# Substitutions in a nanobody directed at VirB7

The nanobody covers a largely helical surface of the putative type IV secretion system lipoprotein VirB7 from Cellvibrionaceae. On this surface, alanines and branched hydrophobic side chains lie among glutamates, lysines and uncharged polar residues.

Target sequence: MKKLFPIALAVALLAGCSKPSPLHQSMEDMGGAFNAMKDSDSIPAIKEQVALFKAGLNIAKDQPVRPEDQATFDEGIEELNILVVSIEAAVAANNLPVAKELMGKLGDARKKYHDKLGVKKK

Starting nanobody sequence: QVQLVESGGGLVQPGGSLRLSCVDSRSISSIAAMNWYRQAPGKERELVAALLFDGITVYADSVKGRFTISRDNAKNTVYLQMRDLKPEDTAVYYCNLIILGVSFEYPWGQGTQVTVSS

The predicted pose of the binder on its target:
Amino acid sequence: MKKLFPIALAVALLAGCSKPSPLHQSMEDMGGAFNAMKDSDSIPAIKEQVALFKAGLNIAKDQPVRPEDQATFDEGIEELNILVVSIEAAVAANNLPVAKELMGKLGDARKKYHDKLGVKKK
Amino acid sequence: QVQLVESGGGLVQPGGSLRLSCVDSRSISSIAAMNWYRQAPGKERELVAALLFDGITVYADSVKGRFTISRDNAKNTVYLQMRDLKPEDTAVYYCNLIILGVSFEYPWGQGTQVTVSS
Repeated sequence: MKKLFPIALAVALLAGCSKPSPLHQSMEDMGGAFNAMKDSDSIPAIKEQVALFKAGLNIAKDQPVRPEDQATFDEGIEELNILVVSIEAAVAANNLPVAKELMGKLGDARKKYHDKLGVKKK
Repeated sequence: QVQLVESGGGLVQPGGSLRLSCVDSRSISSIAAMNWYRQAPGKERELVAALLFDGITVYADSVKGRFTISRDNAKNTVYLQMRDLKPEDTAVYYCNLIILGVSFEYPWGQGTQVTVSS
């Protein structure tokens, strides 16, 4: 009777994560979408990019984090979602100035929760 | 589980007014944002109005100046005041709420029919 498969599977999973984790990839996708839309004056382009951001956010919300970070992570996900829905509303109303104001708030929220979580520092 | 109930629709003549209501049967004191959508037969659902988390309102161009979104926290109710109604406003109207602490699945209500016809 060998426990090697459970241990080897755990090690292989860690080694197999040489690719970005789903959380890391979703954060990259959200960052890319944010950067593309914040420099745009095109409502159709912003609409496309906010949809890509939202898709990344939906993946990120389901990813595991350290137990001590869970409450802060969930709070950040909720704030980002509120801002994404608000940007979608401004875009649907063809209101570029409000959409751009909300994109600024979205960027600030991303930075705030990245700093609070300290993910890169540890 | 959040349950939304839209009401206040009906049949009105062109130029008439209606006020739609959206009530959360449990509590809406934690509402972060609220939207009104409409869907006419054979058309995609479209945003009509939104009241955003910081009090910013947005409206579709087709309703700007005629529709007003508001909330009454004491009554746990969100309103869409519609004035100067036109035949193209005929649709089923839906509210959609973002509620803090609830999952990303934002329930749709059953909608309320608005018919603008002579």

Residues are numbered sequentially along each chain, without an antibody numbering scheme. All structures and binding changes are computed rather than measured. Each round modifies the best design so far, the incumbent, and its substitutions are carried forward only where stated.

## Round 1: I56F

Binder I56, in CDR2, rests against target V98. If the binder undergoes I56F, the complex is predicted to form less readily. The variant has no reliable pose, but a rigid phenyl ring may be too bulky here.

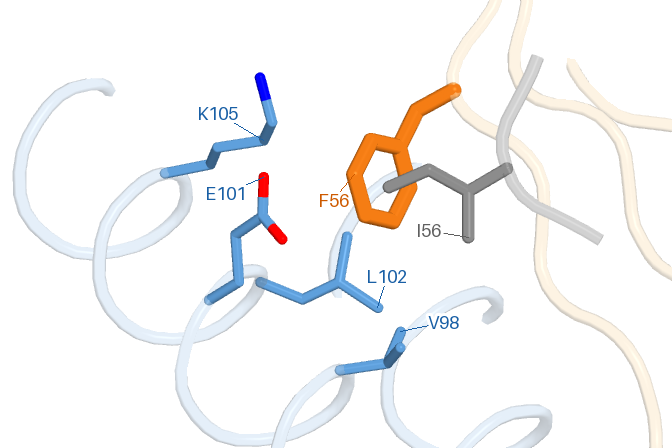
I56F is shown with the old side chain in gray, the new one in orange, and target V98, E101, L102 and K105 in blue. Throughout, dashed lines are the polar contacts of just the one model drawn; a bond that most other predictions lack is treated as absent in the text.

## Round 2: F53A+F104G+Y106W

In CDR2, binder F53 lies against target I82 and L83. In CDR3, F104 meets target N58, K61 and N81, while Y106 hydrogen-bonds to that same N81. F53A+F104G+Y106W makes predicted binding weaker. No dependable pose emerges. Removing two phenyl rings plausibly costs packing, although the three effects cannot be separated.

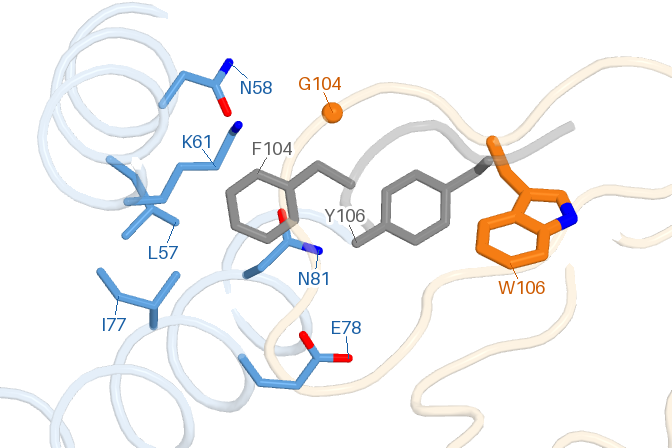
F104G+Y106W is laid onto the earlier pose near target N58, K61 and N81.

## Round 3: F104M+Y106V

Binder F104 and Y106 converge on target N81. If the binder is edited by F104M+Y106V, it is expected to bind less strongly. Its placement is uncertain. Valine lacks tyrosine's hydroxyl and methionine lacks phenylalanine's flat face, and either loss could matter.

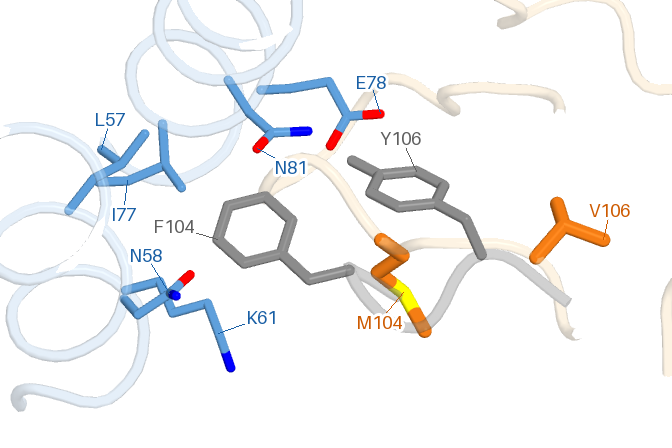
F104M+Y106V is laid onto the earlier pose near target N58, K61 and N81.

## Round 4: L52H

Binder L52, in CDR2, contacts target S86. With L52H, the complex is predicted to form less readily. The new contacts cannot be assigned, but a polar ring may fit this site less well than an aliphatic chain.

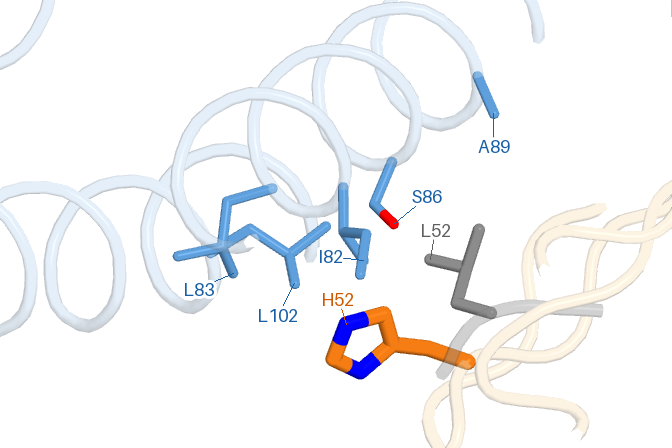
L52H is shown beside target S86, A89 and L102.

## Round 5: A33V

Binder A33, in CDR1, makes no persistent contact with the target. A33V makes modelled binding stronger and is carried forward. Valine reaches target I82, and binder I56 gains contact with target E101. The two added methyl groups probably fill a gap over the hydrophobic face of the helix.

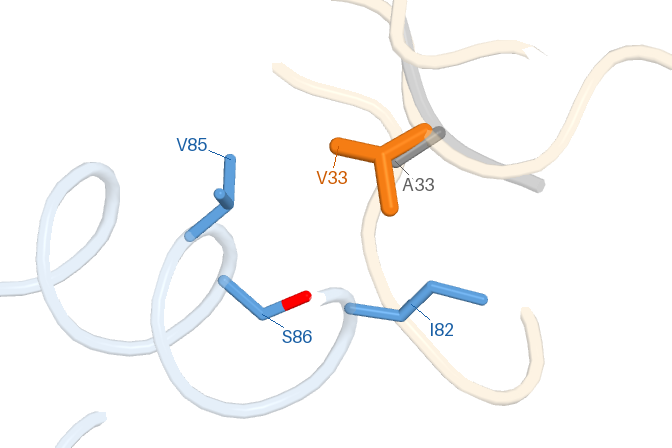
A33V is shown with target I82, V85 and S86.

## Round 6: L52K

Binder L52 now touches target S86 and A89. If edited by L52K, the binder is expected to bind far less strongly. The variant cannot be placed reliably. Together with L52H, this suggests a site that prefers nonpolar side chains, where burying a charge would be especially costly.

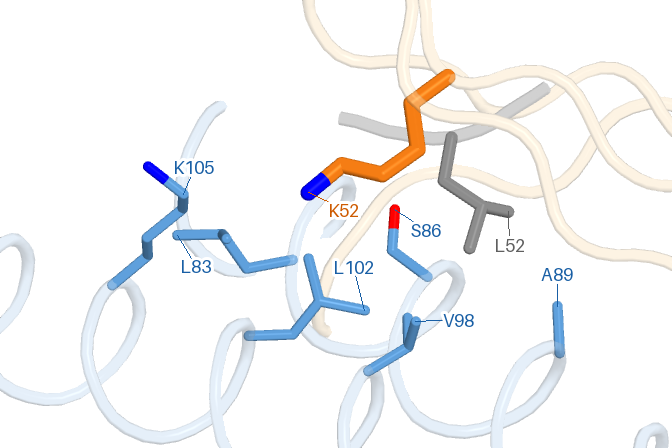
L52K is laid onto the earlier pose near target S86, A89 and K105.

## Round 7: F53Y

Binder F53 sits among target E79, I82, L83 and K105, with a backbone hydrogen bond to S86. After F53Y, the complex is predicted to form more readily, and the variant becomes the incumbent. Tyrosine keeps these contacts and adds a hydrogen bond to target E79. That bond likely explains the gain, which comes despite binder F104 losing contact with target N58.

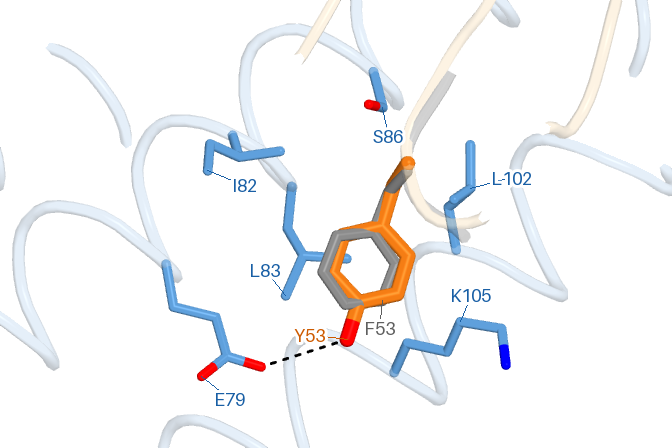
F53Y is shown among target E79, I82, L83 and K105.

## Round 8: Y53R

Binder Y53 combines ring packing with its hydrogen bond to target E79. Y53R makes computed binding far weaker. No trustworthy pose results. Arginine could pair with the glutamate, but it probably replaces the ring poorly and may be repelled by target K105.

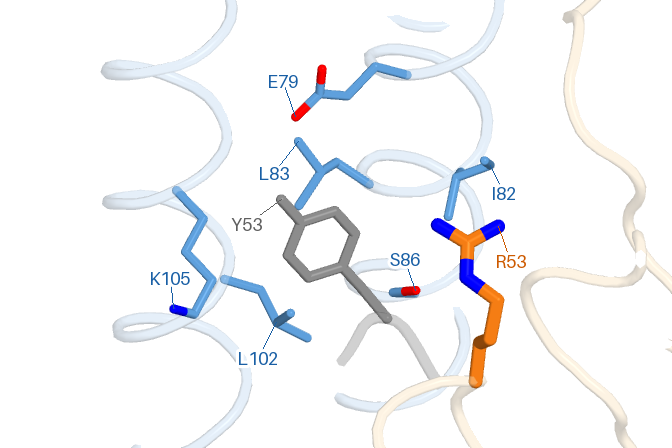
Y53R is laid onto the earlier pose near target E79, L83 and K105.

## Round 9: Y53M+Y59G

Binder Y53 spans target E79, I82, L83 and K105, whereas Y59, also in CDR2, only grazes target A93. Edited by Y53M+Y59G, the binder is expected to bind less strongly. Methionine retains only target I82 and L83, G59 still grazes target A93, and binder L100 gains contact with target I82. The lost tyrosine contacts are a plausible cause, though glycine may also loosen the backbone.

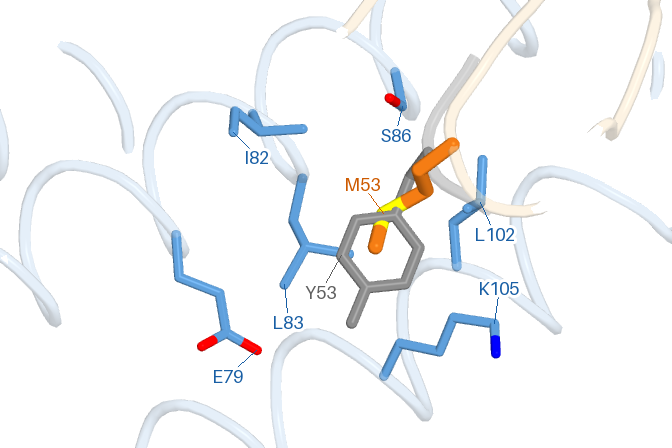
Y53M is shown among target E79, I82, L83 and K105.

## Round 10: V58I

Binder V58, in CDR2, meets target A93, V98 and the loop residue N95. If the binder undergoes V58I, the complex is predicted to form far less readily. Isoleucine keeps target V98 but exchanges A93 and N95 for A89 and A90, while binder framework residue L47 loses target A93. One extra carbon may be enough to disturb a close fit.

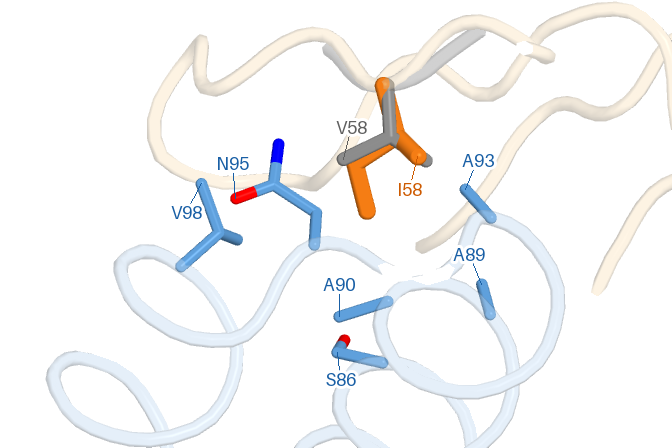
V58I is shown with target A89, A90, A93, N95 and V98.

## Round 11: L100K+G101S+Y106H

In CDR3, binder L100 leans on target E78, G101 forms a backbone hydrogen bond to it, and Y106 no longer has a stable contact. L100K+G101S+Y106H makes predicted binding stronger, and all three substitutions are kept.

The new residues only brush the target: K100 at E78 and I82, S101 at E78, and H106 at N81. Binder V102, however, gains packing against target D74, I77 and E78. The loop may settle differently, and lysine may suit these acidic surroundings, but no single substitution can be credited.

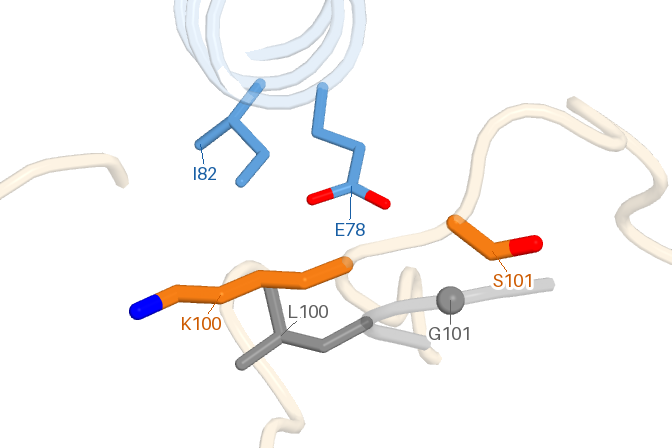
L100K+G101S is shown beside target E78 and I82.

## Round 12: D54S+F104L

Binder D54, in CDR2, forms a salt bridge with target K105, while F104 contacts target L57, N58, K61, I77 and N81. With D54S+F104L, the binder is expected to bind far less strongly. Its pose is unresolved. Serine gives up the charge and leucine offers less surface, so either or both may be responsible.

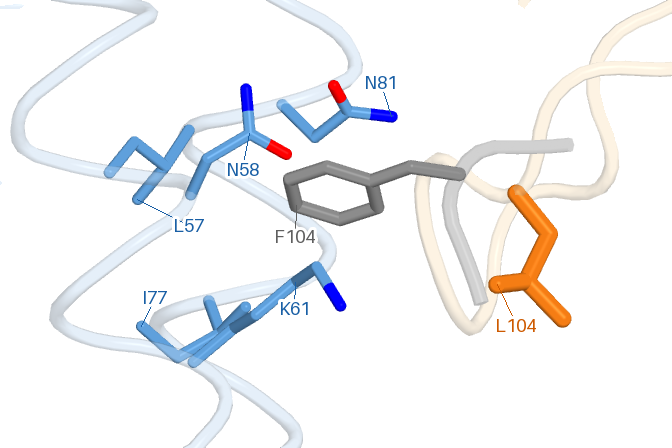
F104L is laid onto the earlier pose near target L57, K61, I77 and N81.

## Round 13: I98L+H106Q

Binder I98, in CDR3, rests on target V85, and H106 lightly touches target N81. After I98L+H106Q, the complex is predicted to form more readily, and the pair joins the incumbent. L98 reaches both target I82 and V85, Q106 skims target K54 and V85, and binder V102 loses target I77. Leucine's different branching may cover the helix better, although its contribution is not isolated.

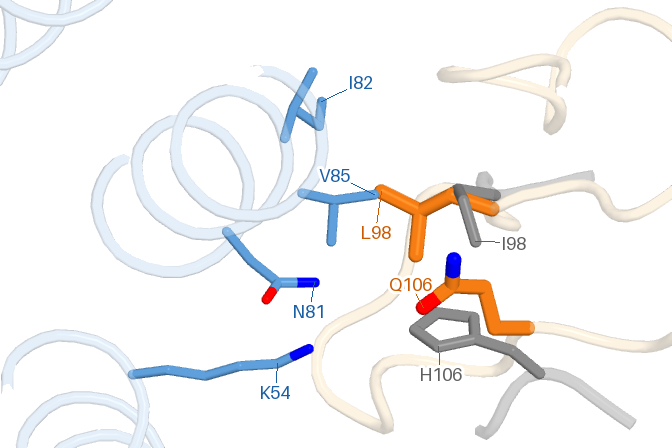
I98L+H106Q is shown with target K54, N81, I82 and V85.

## Round 14: F104D

Binder F104 still nestles among target L57, N58, K61, I77 and N81. F104D makes modelled binding weaker. Aspartate holds no lasting contact, and binder V102 loses target D74. A short, charged side chain apparently cannot replace the ring's packing, in keeping with the earlier combinations that remove it.

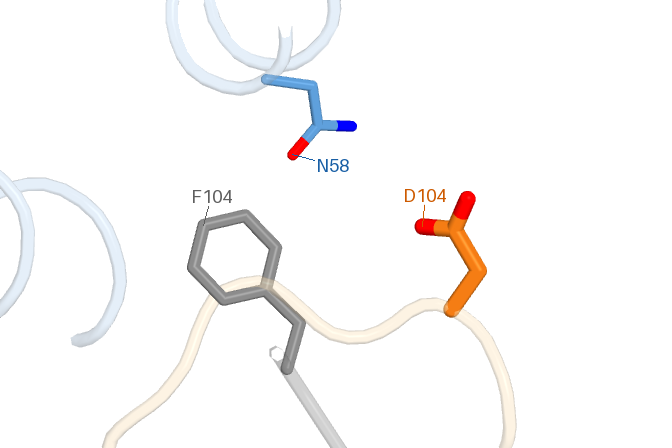
F104D is shown near target N58, with the old binder laid onto the new pose.

## Round 15: Y53R

With CDR3 changed since round 8, binder Y53 retains its contacts with target E79, I82, L83, S86 and K105. If this incumbent is edited by Y53R, it is expected to bind less strongly.

Arginine forms a salt bridge with target E79 and keeps I82, L83 and the backbone bond to S86, but loses K105. Binder F104 gains a backbone hydrogen bond to target N81, while binder I56 and V102 lose target L102 and D74, respectively. The charge pair seemingly fails to repay the lost packing.

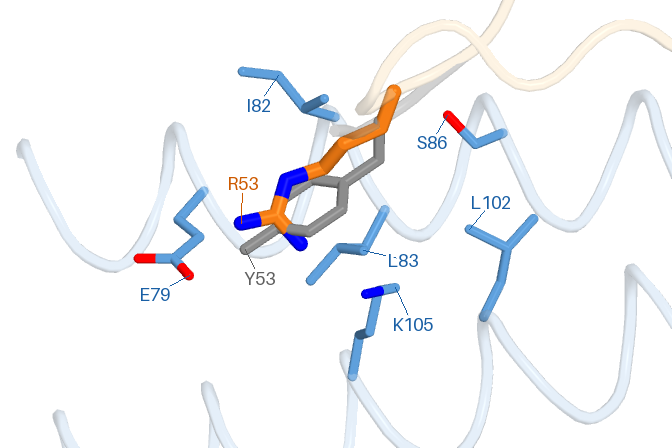
Y53R is shown among target E79, I82, L83 and S86.

## Round 16: S101N

Binder S101 makes only glancing contact with target E78. With S101N, the complex is predicted to form about as readily, so the incumbent stands. Asparagine touches E78 just as lightly, suggesting that neither side chain contributes much.

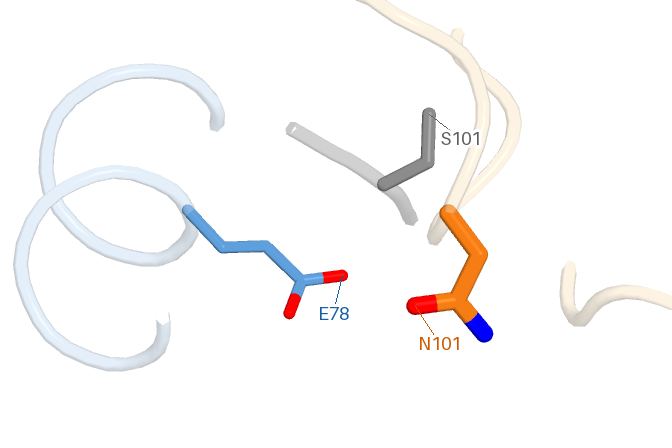
S101N is shown beside target E78.

## A33V+F53Y+I98L+L100K+G101S+Y106Q

The best design carries these six substitutions. Its interface is modelled with confidence, and its predicted binding is far stronger than that of the starting nanobody.

Final sequence: QVQLVESGGGLVQPGGSLRLSCVDSRSISSIAVMNWYRQAPGKERELVAALLYDGITVYADSVKGRFTISRDNAKNTVYLQMRDLKPEDTAVYYCNLLIKSVSFEQPWGQGTQVTVSS

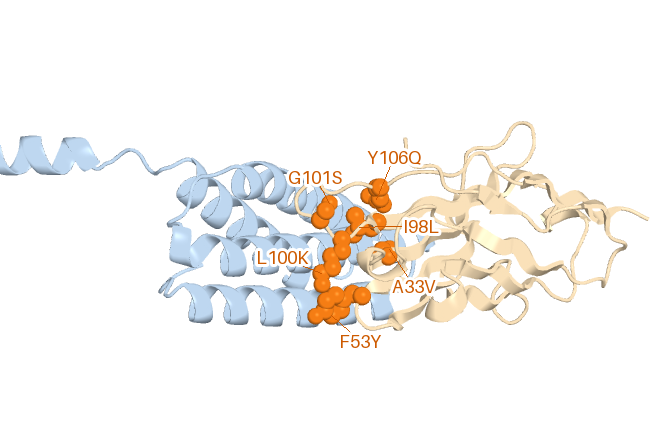
The final complex is shown with the target in pale blue, the binder in pale orange and the substituted side chains as orange spheres.

The predictions favor closely fitted aliphatic side chains over the target's hydrophobic surface: binder V33 and L98 at the I82 and V85 patch, L52 at S86 and A89, and I56 and V58 around target V98. They also favor two aromatic anchors, a tyrosine at binder position 53 that packs while hydrogen-bonding to target E79, and a phenylalanine at 104 among target L57, K61, I77 and N81. An acidic residue at 54, facing target K105, appears worth keeping, although its support, like that for L98, K100, S101 and Q106, comes from combined substitutions. Position 101 accepts serine or asparagine.

The predictions disfavor polar or positive side chains at binder position 52, added bulk at 56 or 58, and loss of the ring at 53 or 104, even when a replacement at 53 offers a salt bridge.